Minibinder variants against UPF0125 protein CMZ84_00380 from Xanthomonadaceae

Target sequence: MRVTVVRAHPGHHRTWPLTLTEGATVQEALIAVQASAPEALVRVAGYAVFGVRVQAGHVLRDGDRLELLEALQAEPKDARRRRAAASRGAG

Starting binder: DSNEEILETLESILLITLLELEELAKEGKSKEELKKIVKDFKRIEERFKEHAKENGLDKDSVKYGKKVLDKYAKAMSKILKKEGLDFEEILNQ

Modelled complex:
Amino acid sequence: MRVTVVRAHPGHHRTWPLTLTEGATVQEALIAVQASAPEALVRVAGYAVFGVRVQAGHVLRDGDRLELLEALQAEPKDARRRRAAASRGAG
Amino acid sequence: DSNEEILETLESILLITLLELEELAKEGKSKEELKKIVKDFKRIEERFKEHAKENGLDKDSVKYGKKVLDKYAKAMSKILKKEGLDFEEILNQ
């Protein structure tokens, strides 16, 4: 079963073509990526398959594109919360 | 998933896809590698339309998602033209 994992930032992208056992999950794809690139999952906060969010237990299919999302990309509200927290200043 | 979460995810993934295409073109990757990204975009568009129907997204949310897809299609087409490729021709394969 062939799965492509992608992660991108402005000016930077990484792609991992994987061969996995039939019935492999997102979690198993992540383990394979981490084995070859230990830093690849730093700040990853979510996953999608062709633009639809999935959980780590999601069963992958041949030809799937697994997209890795950072906290900012996954939750734009975090940027707003951080600005609000900074402007409050009070603890 | 809420309508807002679905649309934010779509826009985030389309941005990732555009950045991927831009970087591969800058690196001088083959036309086949660039065409694969366009096929990924087509699959993303198909998945969004299926997901919208299955989950009963309201009409305003569907309209917005299609508008975002069109925005990114135009951006990708611009990059592809610089590489001698026709975005719409690839989509019709």
């Amino acid at each position: 079963m062939r799965v492509t994992v992608v992660r991108a930032h402005p000016g930077h992208h990484r792609t991992w073509p994987l061969t996995l056992t039939e019935g492999a999950t997102v979690q198993e794809a992540l383990i394979a990526v981490q084995a070859s690139a230990p830093e690849a999952l730093v700040r990853v906060a979510g996953y999608a398959v062709f633009g639809v969010r999935v959980q780590a237990g999601h069963v992958l299919r041949d030809g799937d594109r697994l997209e890795l999302l950072e906290a900012l990309q996954a939750e734009p509200k975090d940027a707003r919360r951080r600005r609000a927290a900074a402007s409050r200043g009070a603890g | 998933d809420s309508n807002e979460e679905i649309l934010e995810t779509l826009e985030s993934i389309l941005l990732i896809t555009l950045l991927e295409l831009e970087e591969l073109a800058k690196e001088g990757k083959s036309k086949e590698e660039l065409k694969k990204i366009v096929k990924d975009f087509k699959r993303i568009e198909e998945r969004f339309k299926e997901h919208a129907k299955e989950n009963g997204l309201d009409k305003d949310s569907v309209k917005y998602g299609k508008k975002v897809l069109d925005k990114y299609a135009k951006a990708m087409s611009k990059i592809l033209k610089k590489e001698g490729l026709d975005f719409e021709e690839i989509l019709n394969q």

All structures and effects on binding described here are computed predictions, not measurements.

1. Should N3E be made, recognition of the target is predicted to stay about the same. Neither asparagine nor glutamate at this helix 1 position makes lasting contact with the target, so the added charge has no evident partner. The starting binder remains the baseline.

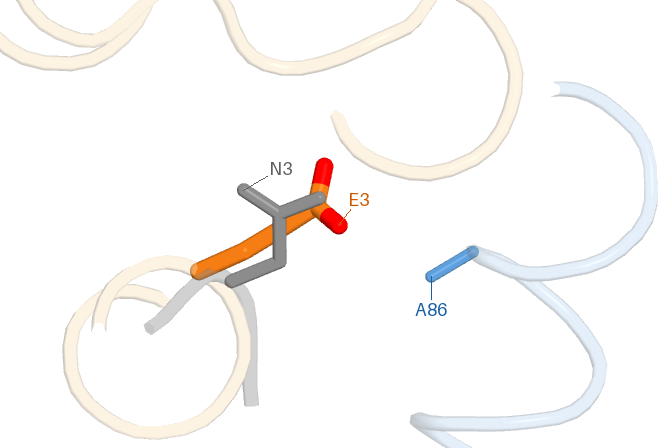
N3E near target Ala86, with the old side chain in gray, the new one in orange and the target in blue. Each close-up shows one of several predicted models, with close polar atoms joined by dashes; a bond that most other predictions lack is treated as absent in the text.

2. The I44Y variant is predicted to bind far less tightly than the baseline and is dropped. Binder Ile44, in helix 2, rests against target Phe50. With tyrosine there, no reliable bound arrangement emerges, which suggests that the large, polar-tipped ring does not fit.

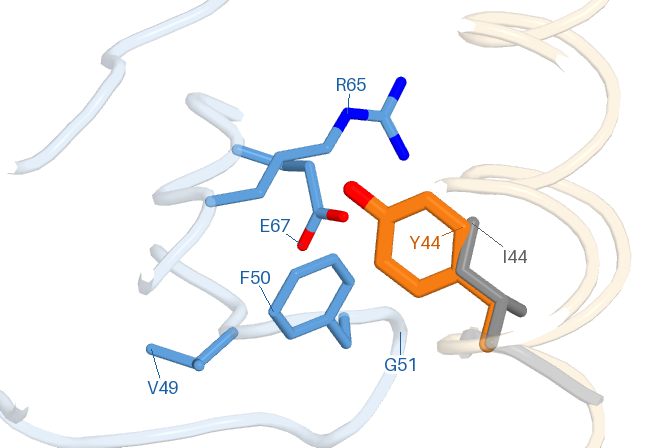
I44Y laid onto the earlier pose, with target Phe50, Gly51 and Arg65.

3. The binder with I44M underperforms the baseline in predicted binding and is set aside. Met44 keeps the contact with target Phe50 and also reaches Arg65, while binder Thr9 loses its hydrogen bond to target Arg53. Hydrophobicity alone seems insufficient here, and isoleucine's compact, branched shape may matter.

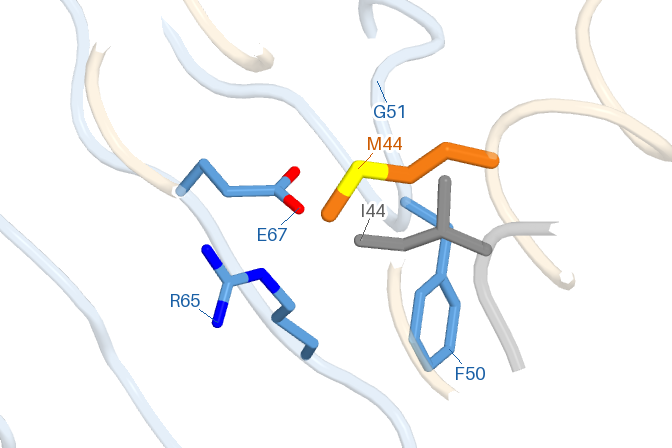
I44M beside target Phe50 and Arg65.

4. Computed for R43K/H51Q: essentially unaltered binding, so the baseline stays. In helix 2, Lys43 lies against target Phe50 as arginine did, and Gln51 takes over histidine's contact with target Val52. A few helix 1 contacts fade, but similarly sized polar side chains appear to serve at both positions.

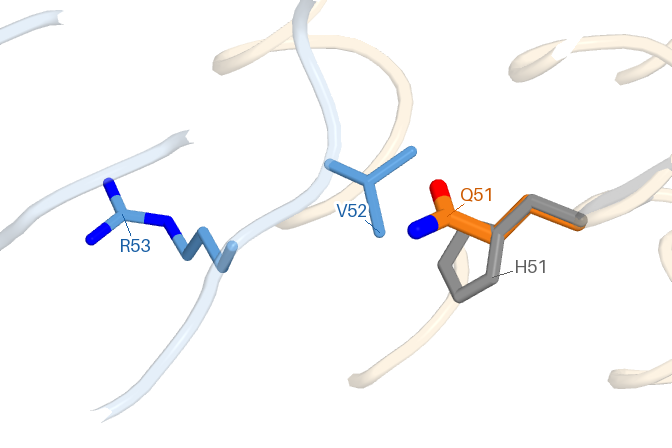
H51Q with target Val52 and Arg53.

5. With K36L/H51F, predicted recognition deteriorates sharply, and neither change is kept. Both lie in helix 2. Leu36 gives up lysine's marginal contact with target Thr4. Phe51 still meets target Val52, but binder Arg47 loses its hydrogen bond to the backbone of target Val49. The nonpolar ring may disturb that neighbor, though the two changes cannot be separated.

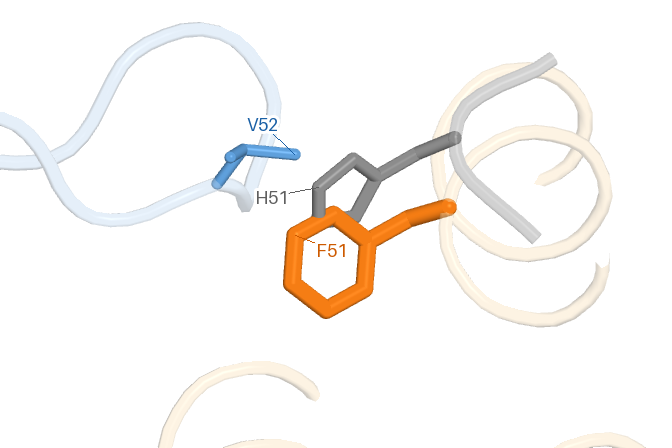
H51F beside target Val52.

6. The I44F variant is expected to bind much less tightly than the baseline and is discarded. Phe44 touches target Gly51 as well as Phe50, but the binder shifts, and its Asp40 no longer rests against target Arg65. Since all three larger replacements fare worse, space at position 44 is probably limited.

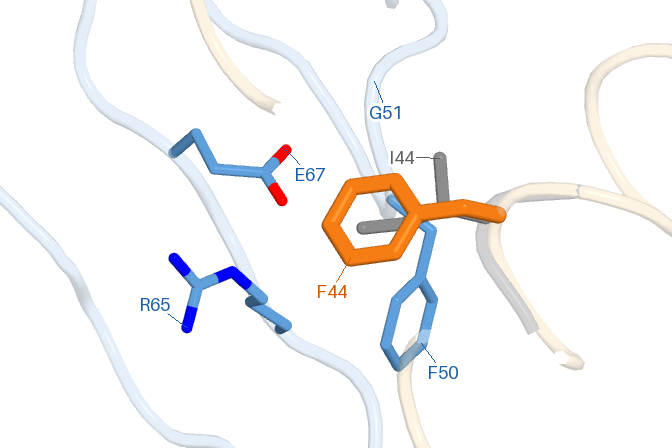
I44F with target Phe50, Gly51 and Arg65.

7. The binder with I16L outbinds the baseline in the prediction and becomes the new baseline. In helix 1, Ile16 met only target Ala8, whereas Leu16 also reaches Val6 and Glu67. Leucine branches farther from the backbone, which plausibly lets it cover more of these strands. Binder Glu23 also gains a contact with target His12 and a hydrogen bond to the His13 backbone.

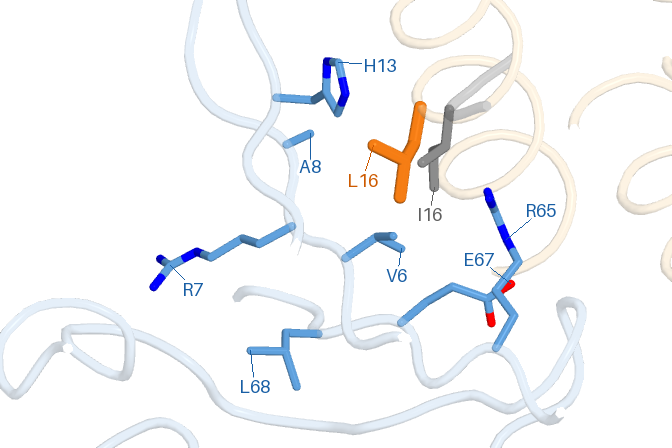
I16L among target Val6, Ala8 and Glu67.

8. Computed for T9E/K63Y: far weaker binding, and the pair is rejected. In helix 1, Thr9's hydrogen bond to target Arg53 gives way to a Glu9 salt bridge, while binder Glu5 loses contact with that arginine. Position 63, in helix 3, has no lasting target contact either way. These contacts do not explain so large a drop.

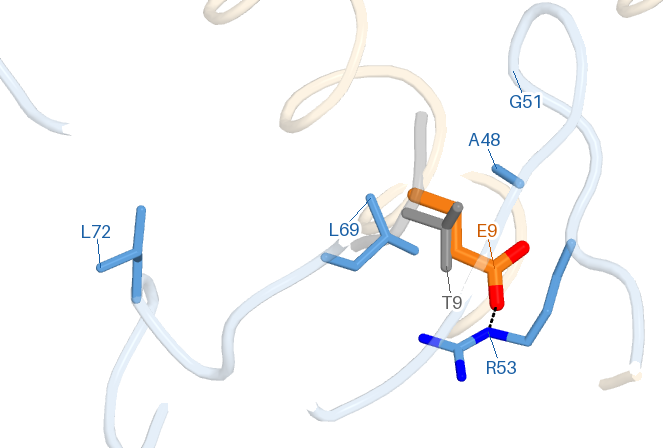
T9E with target Arg53, Gly51 and Leu69.

9. Should R43K be made alone, predicted recognition continues much as before, and the baseline is retained. Lysine, like arginine, offers a long aliphatic stem to target Phe50, so the guanidinium group seems dispensable.

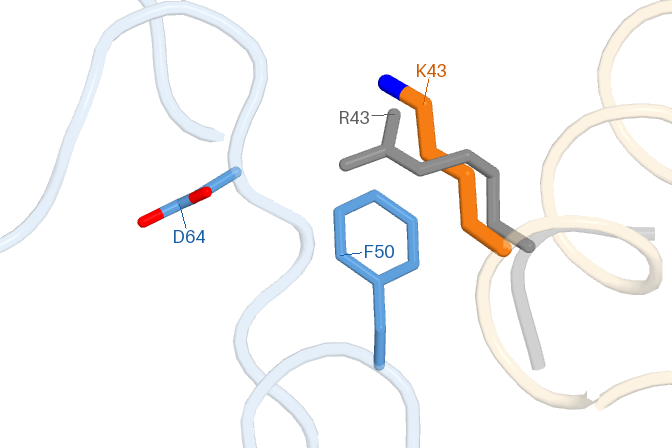
R43K with target Phe50 and Asp64.

10. The I13V variant is predicted to bind about as tightly as the baseline and is not adopted here. In helix 1, the shorter Val13 keeps isoleucine's contacts with target Gly51 and Glu67 but misses Leu69. Binder Leu19 gains contacts with target Ala8, His9 and Pro10, while binder Glu23 loses its hydrogen bonds to target His13. Gains and losses may cancel.

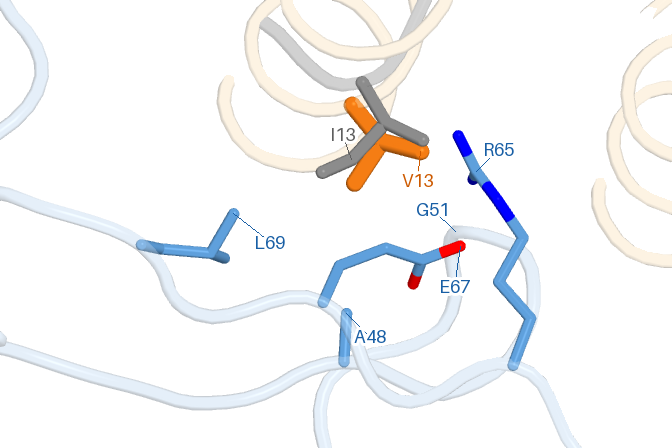
I13V with target Gly51, Glu67 and Leu69.

11. The binder with L16V/Y64D falls short of the baseline in modelled binding and is dropped. Val16 retains target Ala8 but loses Val6 and Glu67, and the binder shifts. In helix 3, Asp64 lacks tyrosine's faint contacts with target Lys77, Arg80 and Arg81. The result fits a need for leucine's reach, although either change could contribute.

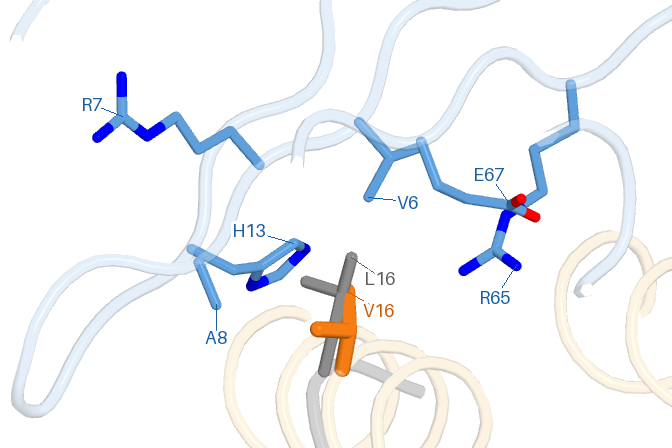
L16V among target Val6, Ala8 and Glu67.

12. Computed for D1E/E11L: tighter binding, and both changes enter the baseline. Glu1, at the binder's N-terminus, just grazes target Arg53, where aspartate had no lasting contact. In helix 1, Leu11 gives up glutamate's salt bridges with target Arg80 and Arg81 and finds no steady partner, while binder Glu4 pairs with target Arg83. The contacts do not clearly account for the gain.

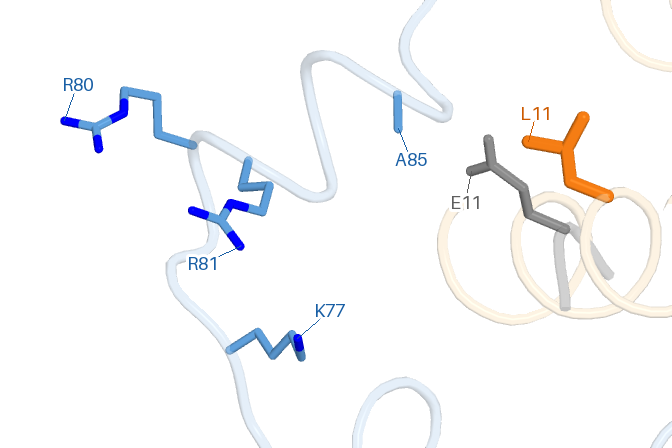
E11L near target Arg80 and Arg81.

13. Should E8M/E23A be made, recognition is predicted to deteriorate, so the baseline stands. Both changes lie in helix 1. Met8 only brushes target Arg82, against which glutamate rested. Ala23 still touches target His13 but loses His12 and cannot replace glutamate's hydrogen bonds to the His13 side chain and backbone. Either loss could be responsible.

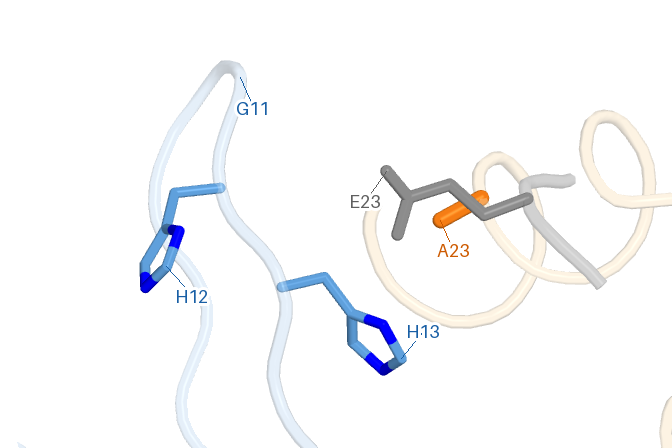
E23A beside target His12 and His13.

14. The I13V/E20M variant is predicted to bind more tightly and replaces the baseline. Val13 again keeps target Gly51 and Glu67 and releases Leu69. Farther along helix 1, Met20 preserves glutamate's contacts with target Val6 and His13 but forfeits its salt bridge with Arg65. A flexible nonpolar chain may suit that surface better than a carboxylate. The neutral I13V result on an earlier baseline hints at this, but E20M is not tested alone.

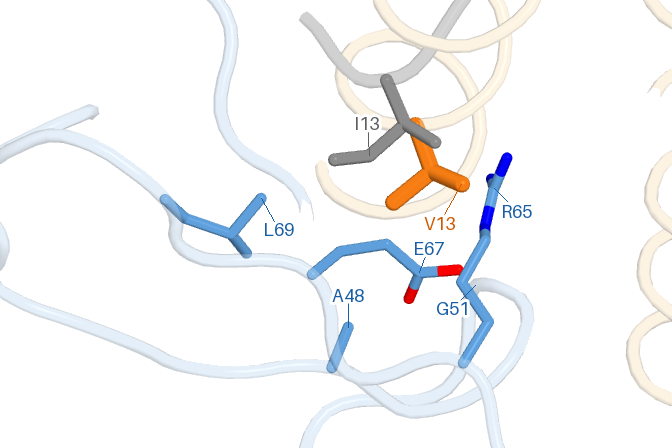
I13V with target Ala48, Gly51, Glu67 and Leu69.

15. The binder with L10S/R47M underperforms the baseline in predicted binding and is not kept. Position 10, in helix 1, only skims target Gly51 either way. In helix 2, Met47 holds target Val52 but loses arginine's contact with Phe50 and hydrogen bond to the Val49 backbone. The binder shifts, and its Leu16 leaves target Arg7 and Glu67. Arg47 may be an anchor, though losing leucine's bulk at position 10 could also matter.

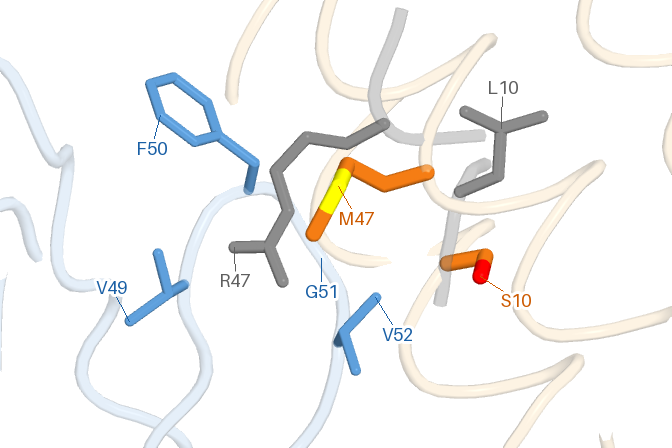
R47M and L10S with target Val49, Phe50, Gly51 and Val52.

16. Computed for R43K/H51Q on the current baseline: about the same binding, and the pair is not adopted. Lys43 and Gln51 again preserve the contacts with target Phe50 and Val52, so the tolerance appears to survive the changes in helix 1.

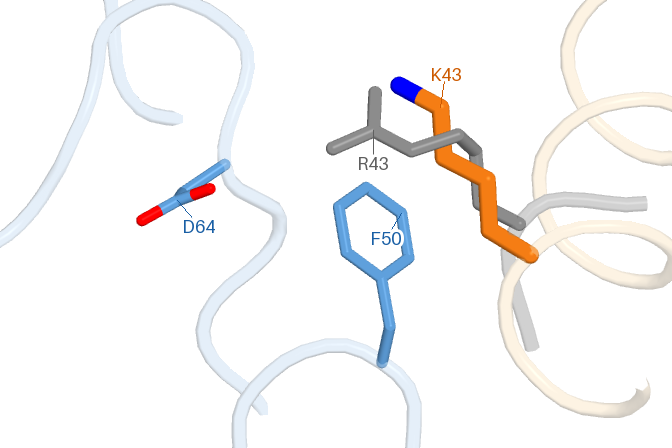
R43K beside target Phe50 and Asp64.

17. With V13I/M20R, recognition is expected to deteriorate greatly, and the baseline is kept. The binder adopts a different pose, in which position 13 has left target Gly51 and Glu67, and position 20 has left Val6 and His13. Isoleucine was tolerated earlier, so repulsion between binder Arg20 and target Arg65 is a plausible but unisolated cause.

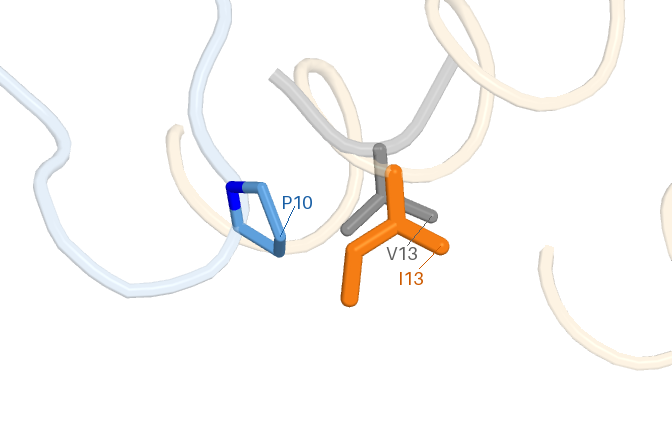
V13I, with the old binder laid onto the new pose, near target Pro10.

18. The E1A variant is predicted to bind about as tightly as the baseline and is not carried forward. Ala1 loses glutamate's fleeting contact with target Arg53, while binder Glu5 regains contact with it. The terminal charge seems to matter little.

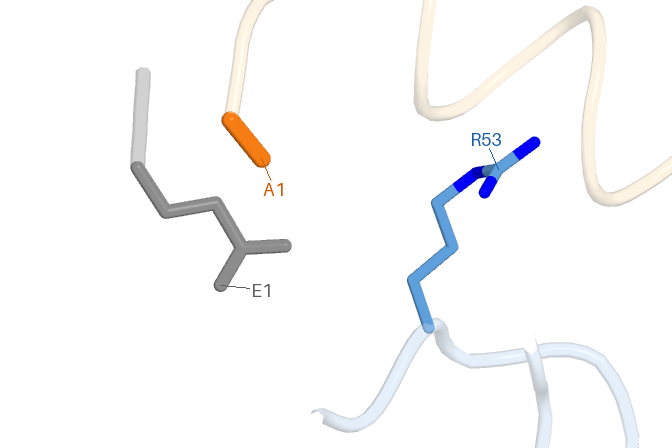
E1A near target Arg53.

The best design is variant 14, carrying D1E/E11L/I13V/I16L/E20M. Its interface is modelled with confidence, and its predicted binding is far better than that of the starting binder.

Final binder: ESNEEILETLLSVLLLTLLMLEELAKEGKSKEELKKIVKDFKRIEERFKEHAKENGLDKDSVKYGKKVLDKYAKAMSKILKKEGLDFEEILNQ

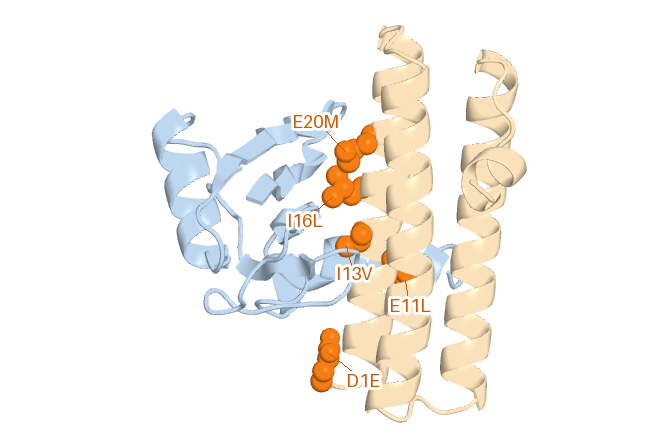
The final complex, with the target in pale blue, the binder in pale orange and the changed side chains as orange spheres.

Against this target, the predictions favor aliphatic side chains along helix 1: valine or isoleucine at 13 over target Gly51 and Glu67, leucine at 16 over Val6 and Ala8, and, alongside Val13, methionine at 20 against Val6 and His13. The best design also keeps polar partners, with binder Thr9 at target Arg53, binder Thr17 and Asp40 at target Arg65, and binder Glu23 at target His12 and His13.

On helix 2, the predictions favor compact Ile44 against target Phe50 and appear to favor Arg47, which bonds to the target Val49 backbone. Position 43 accepts arginine or lysine, and position 51 histidine or glutamine. They disfavor larger side chains at 44, especially aromatic ones. On the less certain evidence of paired changes, they also argue against arginine at 20, phenylalanine at 51, methionine at 47 and shortening 16 or 23. Salt bridges alone are a poor guide: predicted binding improves in variants that give them up at binder positions 11 and 20, and falls in one that adds one at position 9.